# Substitutions at the interface of a nanobody and a STAS domain protein

The target is a STAS domain-containing protein from Verrucomicrobiota.

Target sequence: MINHDVLDVGNTDGFVWVRLKGKGSFSTSPQLKGFIERSMECGEKRFVIDLGDCPAMDSTFMGTLAGLAMRLSRTEGGQMHLNGVCDRNRQSLQDLGLEDLLEIDPVDSEWRGHVEDVRETLEPLSGEDPNNPDADHLLEAHRTLCEARKENAEKFSTVLDVLEKRVVGE

Starting nanobody, numbered sequentially along its chain: EVQLVESGGGLVQPGGSLTLSCAASGFTIRNYIMAWYRQAPGKKRELVAGITNSGLTGYMDSVKGRFTISRDNAKNSVYLQMNSLRAEDTAVYYCAAASQSDFTKTYWGQGTLVTVSS

Predicted structure:
């Protein structure tokens, strides 16, 4: 795939930093999830998701963030901060009831004011990633959104209907 | 402005076949999950078949093996091939479109009637 939705990563100021350049979508959410999960397995607990160059997010991406944030909330010292959330994306997070789960643009964070310096230290996350995540990933993300706020079930009823009736290679 | 228009419904004998079409206008279906629902009189609207923007398909149990959903993004259209029709398939069939990016709305067509009768 020649998609410029690119993840840059690094570790700075006590945070694991993930910067998304481009749309936050089902195309990038598996790679983001995998990286953060591997980092957690290595003992990392504090993450910044830099969305300063992210003009839009889909529900799979937001559900993926929500699931990781829920996991981090159950970890002592676990934190997930969002940086650079534009008005459109903030509204999308609020519409799904994720504002209490995700710490958006915290004013007192240690990394505030150093964002550009941190960005210069990040490296592309390497590795192949499928363009078409499987139905299980999509389903998990949308179920997580419904767990975060029950009213989301109505918003995603058609999506959930289809994914739950998928032709499993049975 | 945004429209889903179903066609292809009608009267058919048990064991017969029909192809339903759903043409979209006012948006492109490329990034939408597309689905067919049906509603028999006095019953709840139920999912019949769905197809994701990546081509994954799903079917309700009673139609598996008999119905096939497909999409043609170039024609901005979705199809439901219905084979081996049964009296229980009699319903109004609705096309629906749901976006993962614009999740505040699902778009619905007006429906096309399928009657399976001897």
């Amino acid at each position: 795939m020649i998609n410029h939705d690119v993840l840059d990563v690094g570790n700075t100021d006590g945070f694991v930093w993930v910067r998304l350049k481009g749309k936050g979508s089902f195309s990038t959410s598996p790679q983001l999830k995998g990286f953060i999960e591997r980092s957690m397995e290595c003992g990392e607990k504090r993450f910044v998701i830099d969305l300063g160059d992210c003009p839009a997010m889909d529900s799979t991406f937001m559900g993926t963030l929500a699931g990781l944030a829920m996991r981090l909330s159950r970890t002592e010292g676990g934190q997930m901060h969002l940086n650079g959330v534009c008005d459109r994306n903030r509204q999308s997070l609020q519409d799904l009831g994720l504002e209490d789960l995700l710490e958006i643009d915290p004013v007192d964070s240690e990394w505030r004011g150093h964002v550009e310096d941190v960005r210069e230290t990040l490296e592309p996350l390497s590795g192949e990633d499928p363009n078409n995540p499987d139905a299980d990933h999509l389903l998990e993300a949308h179920r997580t959104l419904c767990e975060a706020r029950k009213e989301n079930a109505e918003k995603f009823s058609t999506v959930l209907d289809v994914l739950e009736k998928r032709v499993v290679g049975e | 402005e945004v429209q889903l228009v179903e066609s292809g419904g009608g009267l058919v004998q048990p064991g017969g076949s029909l192809t339903l079409s759903c043409a979209a206008s006012g948006f492109t279906i490329r990034n939408y999950i597309m689905a067919w629902y049906r509603q028999a009189p006095g019953k709840k609207r139920e999912l019949v078949a769905g197809i994701t923007n990546s081509g994954l398909t799903g079917y309700m149990d009673s139609v598996k093996g008999r119905f096939t959903i497909s999409r043609d993004n170039a024609k901005n259209s979705v199809y439901l091939q219905m084979n081996s029709l049964r009296a229980e398939d009699t319903a109004v069939y609705y096309c629906a479109a749901a976006s993962q990016s614009d999740f505040t709305k699902t778009y619905w067509g007006q429906g096309t009637l399928v009657t399976v009768s001897s």

All structures and binding effects described here are computed, and none has been measured.

## CDR3 and CDR2

The first step puts leucine in place of Phe103 and serine in place of Thr104 in the binder's CDR3. Phe103 rests against target Met62, Ser92, Leu96 and Phe156, while Thr104 has no steady partner. Predicted binding is weaker, and the starting design remains the current lead. The variant cannot be placed reliably on the target, so its contacts offer no explanation.

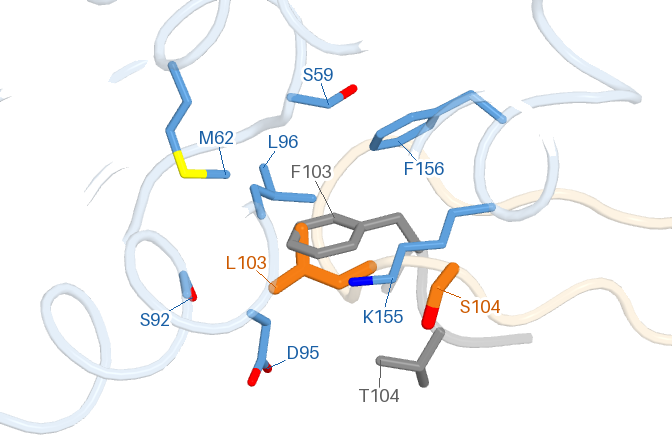
Leucine in place of Phe103 and serine in place of Thr104, old side chains gray and new ones orange, with target residues including Met62, Leu96 and Phe156 in blue. Throughout, dashed lines are the polar contacts of just the one model drawn; the discussion ignores those that don't recur across predictions.

Next comes phenylalanine in place of Ser54, a CDR2 residue without a consistent target contact. Computed binding goes up, and the substitution is kept. The ring lies against target Pro133 and Leu138, probably covering nonpolar surface that serine cannot reach.

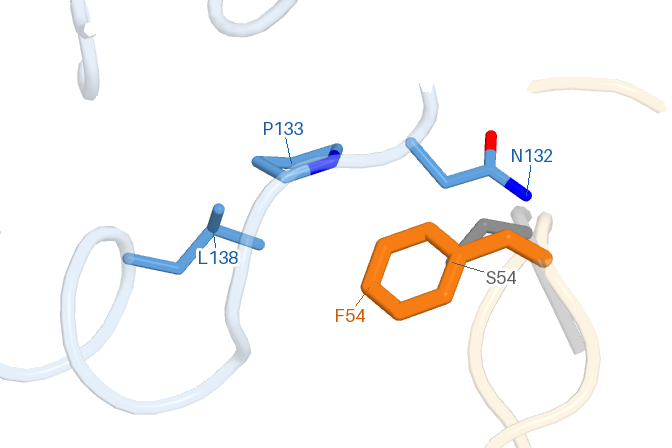
Phenylalanine in place of Ser54, with target Asn132, Pro133 and Leu138.

In CDR3, leucine in place of Ala98 is paired with asparagine in place of Gln100. Ala98 touches target Thr158, while Gln100 hydrogen-bonds to target Ser59 and Thr60 and meets His142. The modelled interaction gets much weaker, and the pair is dropped. No dependable pose emerges, and either crowding at position 98 or lost reach at 100 could be responsible.

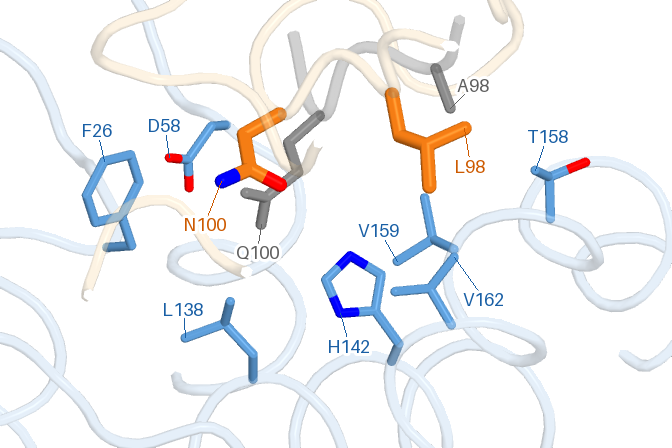
Leucine in place of Ala98 and asparagine in place of Gln100, with target His142, Thr158 and Val159.

Another step combines asparagine in place of Tyr59 with threonine in place of Phe103. Binder Tyr59, in CDR2, bonds backbone to backbone with target Lys165 and leans on Val167; Phe103 occupies the target patch around Met62. Computed binding falls sharply, so neither is retained. The nanobody shifts, and neither new residue holds a steady contact, suggesting that small polar groups cannot replace both rings at once.

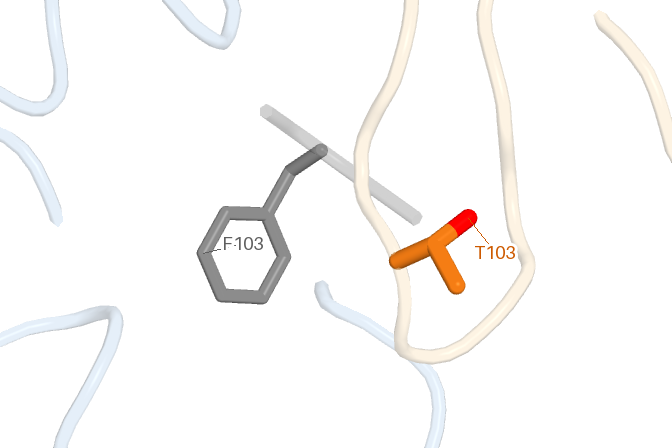
Threonine in place of Phe103, with the earlier binder superimposed on the new pose.

## CDR2 and the target's C-terminal segment

Alanine in place of Gly58 adds a methyl group where the binder only grazes target Lys165, Arg166 and Val167. This is expected to enhance affinity, and it joins the current lead. Ala58 nestles against target Val162, Lys165 and Arg166, apparently filling a small gap at the end of the helix.

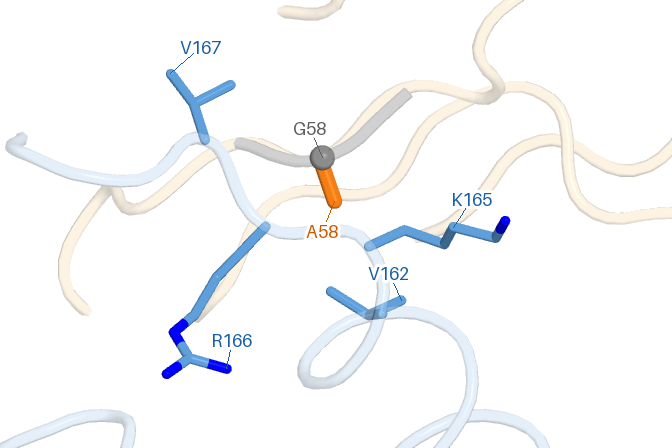
Alanine in place of Gly58, with target Val162, Lys165, Arg166 and Val167.

Threonine in place of Ala58 then enlarges the side chain facing Val162, Lys165 and Arg166 of the target. Predicted binding is far weaker, and alanine stays. Threonine keeps those neighbours and binder Asn53 reaches target Phe26, but the backbone hydrogen bond between binder Thr57 and target Val167 disappears. A branched side chain may wedge the two backbones apart.

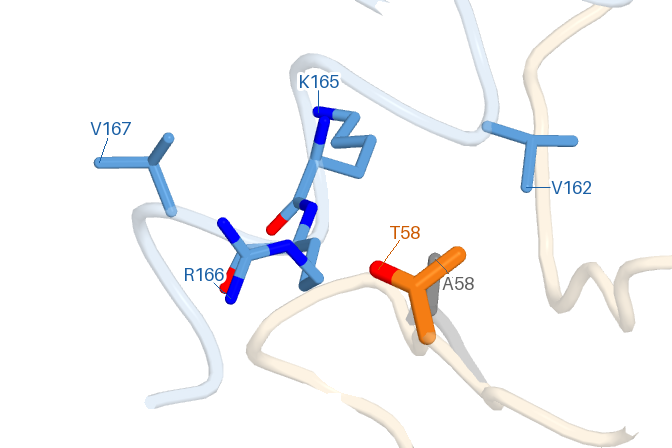
Threonine in place of Ala58, with target Val162, Lys165, Arg166 and Val167.

With alanine in place of Leu56, the binder shortens a side chain that lies along target Arg166. Computed binding goes down, so leucine is retained. Alanine merely brushes target Ala135 and Glu170. Binder Phe54 gains contact with target Asp134 and Ala135, but this seemingly fails to offset the lost nonpolar packing.

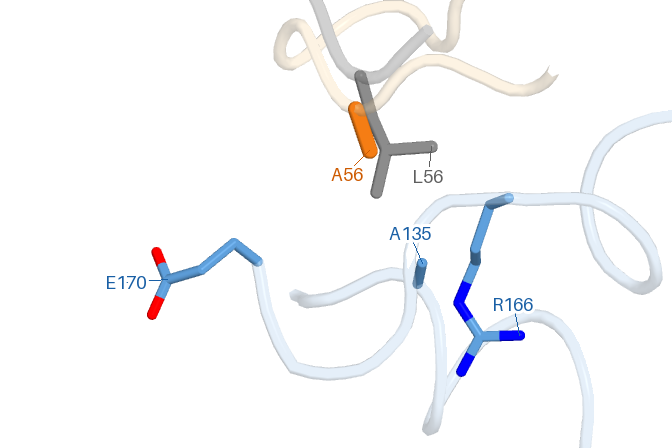
Alanine in place of Leu56, with target Ala135, Arg166 and Glu170.

## CDR3 against the target helices

Tyrosine in place of Thr104 introduces a ring where the binder scarcely reaches target Asp95. The substitution is predicted to diminish binding and is set aside. Tyrosine meets target Leu96, Lys155 and Phe156, while binder Tyr59 loses target Val167 and binder Gln100 loses target His142. Accommodating the ring may disturb the fit elsewhere.

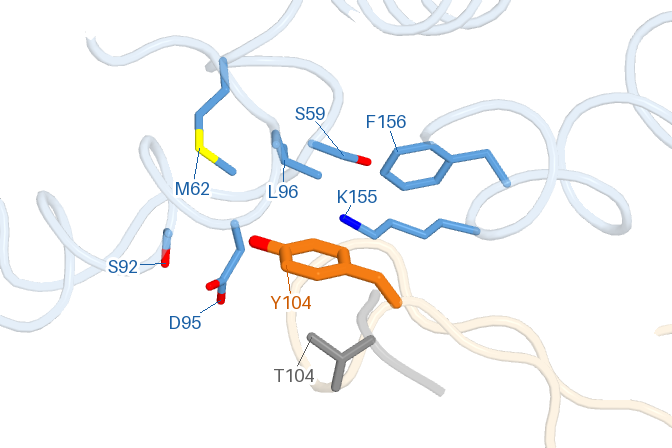
Tyrosine in place of Thr104, with target Asp95, Leu96, Lys155 and Phe156.

Leucine in place of Phe103 now appears alone, removing the ring that contacts target Met62, Ser92, Leu96 and Phe156. The modelled interaction gets weaker, and phenylalanine stays. Leucine touches the same residues as well as target Ser59, so the patch probably prefers the breadth of an aromatic ring to a smaller aliphatic group.

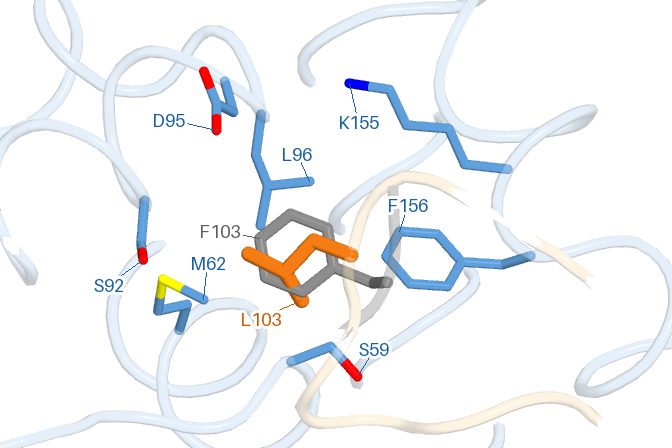
Leucine in place of Phe103, with target Ser59, Met62, Ser92, Leu96 and Phe156.

The next step places glutamate in place of Thr106, which lies at the edge of contact with target Lys155 and Thr158. It is expected to reduce affinity and is not adopted. Glutamate does hydrogen-bond to target Thr158, but that may not repay the cost of drawing a charged group out of water.

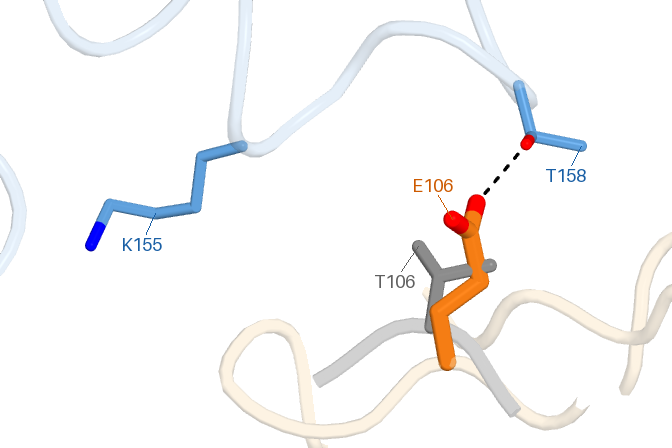
Glutamate in place of Thr106, with target Lys155 and Thr158.

Lysine in place of Gln100 alters a residue that, in the current lead, touches target Asp58 and His142 and hydrogen-bonds to Thr60 and the Ser59 backbone. Computed binding drops steeply, and lysine is discarded. It keeps the backbone bond and reaches target Phe26, but loses the other partners. A positive charge is plausibly ill suited to this partly nonpolar site.

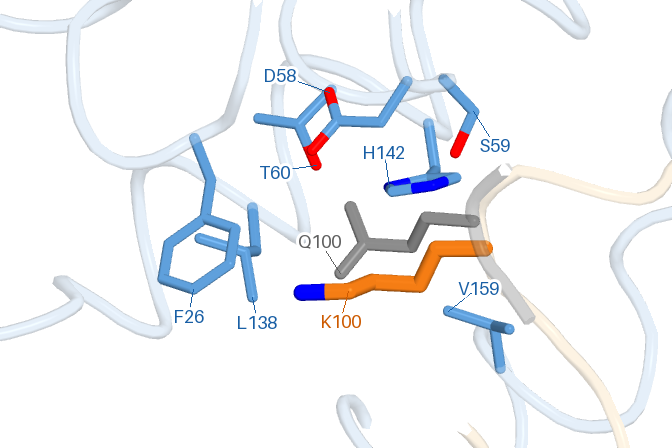
Lysine in place of Gln100, with target Phe26, Asp58, Ser59, Thr60 and His142.

## CDR2 side chains and the site around position 100

Glutamine in place of Leu56 exchanges the nonpolar group beside target Arg166 for an amide. Predicted binding is weaker, leaving the current lead unchanged. Glutamine contacts and hydrogen-bonds to target Arg166 and Ala135, the latter at its backbone. Binder Phe54 and Thr106 gain target Phe26 and Thr158 respectively, while binder Tyr59 loses Val167. Together with the alanine result, this suggests that position 56 benefits from nonpolar bulk more than from hydrogen bonds.

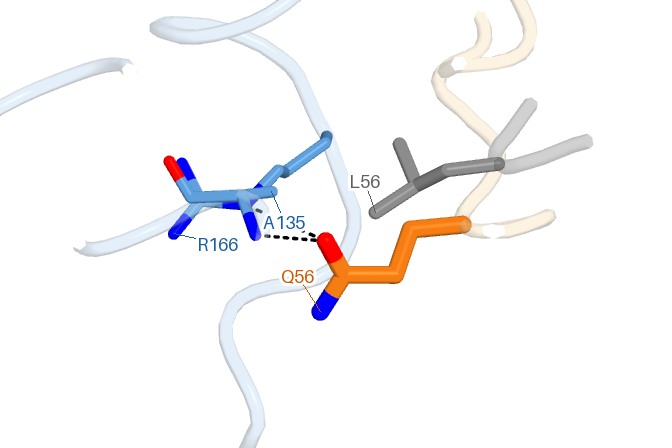
Glutamine in place of Leu56, with target Ala135 and Arg166.

Arginine in place of Tyr59 arrives together with leucine in place of Gln100. The tyrosine engages target Lys165 and Val167, and the glutamine target Asp58, Ser59, Thr60 and His142. The pair is predicted to boost binding, and both are carried forward. Arginine preserves the tyrosine's contacts and adds a salt bridge to target Glu170, although binder Ala58 loses target Arg166. Leucine keeps backbone bonding to target Ser59 and settles against Phe26, Asp58 and Val159. The charge pairing, the nonpolar burial or both could account for the gain.

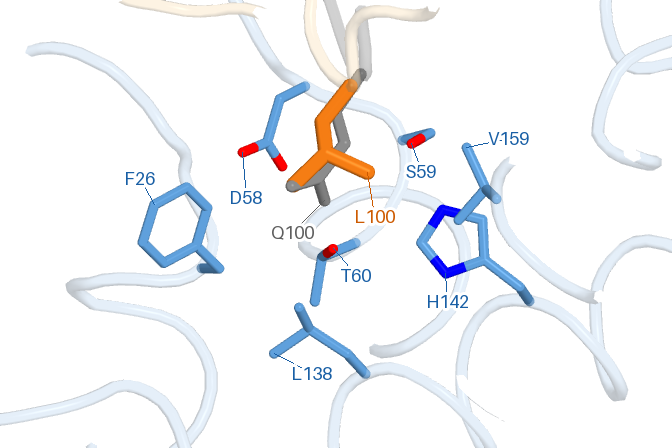
Leucine in place of Gln100, with target Phe26, Asp58, Ser59 and Val159.

Methionine in place of Ala98, beside target Thr158, is then combined with serine in place of Leu100, whose side chain meets target Phe26, Asp58 and Val159. The modelled interaction gets far weaker, and both are rejected. Methionine contacts target Thr158 and Val159, while serine retains only a backbone bond to target Ser59. Binder Ile33 loses Val159, and binder Tyr37 trades its hydrogen bond to Thr158 for simple contact. Crowding at 98 and a cavity at 100 may both contribute.

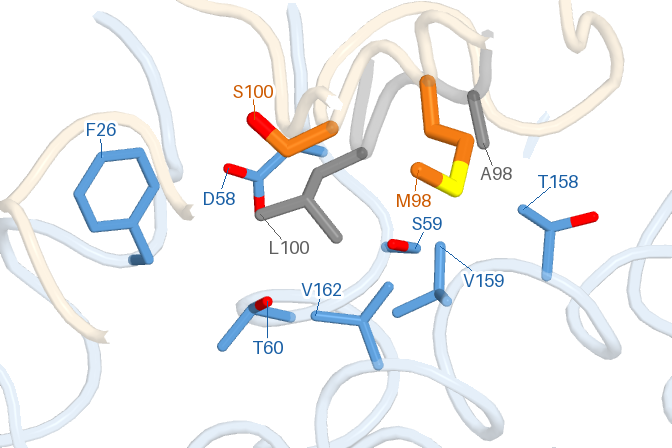
Methionine in place of Ala98 and serine in place of Leu100, with target Phe26, Ser59, Thr158 and Val159.

Histidine in place of Leu100 changes only the side chain facing target Phe26, Asp58 and Val159. This is expected to reduce affinity greatly, so leucine remains. Histidine holds on to target Phe26, Asp58 and Ser59 but misses Val159, and binder Tyr37 loses its hydrogen bond to target Thr158. The rigid, polar ring probably fits this site less well than leucine.

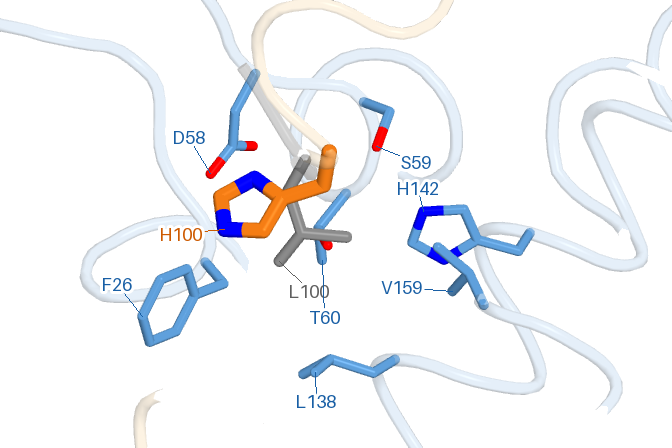
Histidine in place of Leu100, with target Phe26, Asp58, Ser59 and Val159.

## Both ends of the target's C-terminal helix

Histidine in place of Thr106 revisits the binder's marginal contact with target Lys155 and Thr158. Predicted binding is stronger, and this variant becomes the current lead. Histidine rests on target Thr158 and hydrogen-bonds to both it and the Lys155 backbone. Binder Tyr37 gains packing with Thr158, and Phe103 with target Asp95 and Lys155. Meanwhile, binder Leu56 loses target Ala135, and Leu100 loses target Asp58 and its backbone-to-backbone bond with Ser59. Unlike glutamate, histidine can donate a hydrogen bond and remain neutral, which may explain their opposite effects.

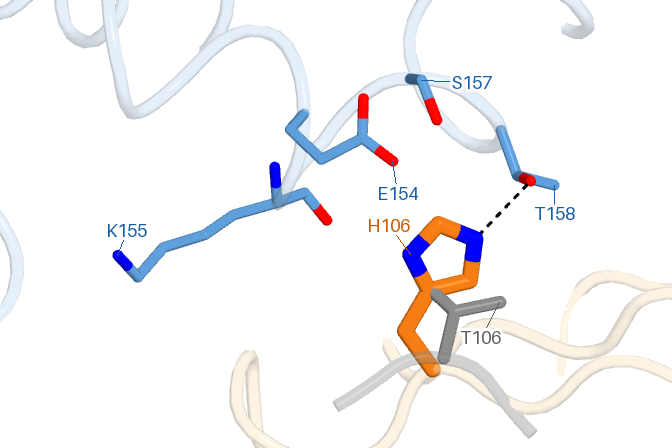
Histidine in place of Thr106, with target Glu154, Lys155, Ser157 and Thr158.

Phenylalanine in place of Arg59 changes a binder residue that now bonds to the backbone of target Lys165 and touches Val167, without a steady salt bridge. Computed binding is essentially unchanged, and arginine is kept. Phenylalanine makes the same contacts, implying that the positive charge is dispensable here.

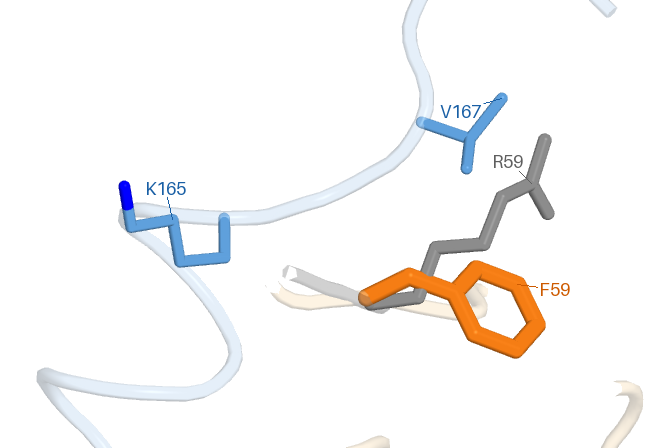
Phenylalanine in place of Arg59, with target Lys165 and Val167.

## The interface as a whole

The best design carries Phe54, Ala58, Arg59, Leu100 and His106. Its interface is modelled with confidence, and its predicted binding is far stronger than that of the starting nanobody.

Final sequence: EVQLVESGGGLVQPGGSLTLSCAASGFTIRNYIMAWYRQAPGKKRELVAGITNFGLTARMDSVKGRFTISRDNAKNSVYLQMNSLRAEDTAVYYCAAASLSDFTKHYWGQGTLVTVSS

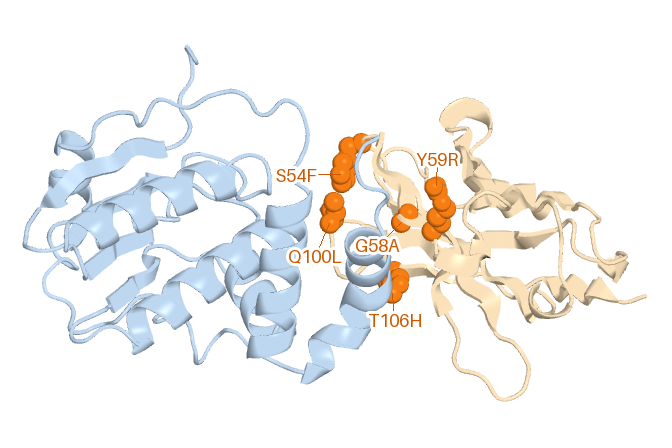
The final complex, with the target pale blue, the binder pale orange and side chains that differ from the start as orange spheres.

The predictions favor a binder that covers the target helix from Lys155 to Lys165 using Ile33, Tyr37, Leu47 and Ala98, with histidine at 106 supplying hydrogen bonds. In CDR2, they favor backbone pairing through positions 57 and 59, with arginine or an aromatic side chain at 59 lying over target Val167. Alanine suits position 58, leucine suits 56, and phenylalanine at 54 covers target Pro133 and Leu138. In CDR3, the preferred residues are phenylalanine at 103, against target Met62, Leu96 and Phe156, and leucine at 100, against target Val159, although its advantage over glutamine is seen only alongside Arg59.

The predictions disfavor threonine at binder position 58, a small or polar residue at 56, lysine or histidine at 100, loss of the ring at 103, tyrosine at 104 and glutamate at 106. Larger residues at 98 also fare poorly, but appear only in paired substitutions. At positions 56, 104 and 106, some variants gain contacts yet lose computed binding, so a new contact seems to help only when its chemistry suits the site and the surrounding fit.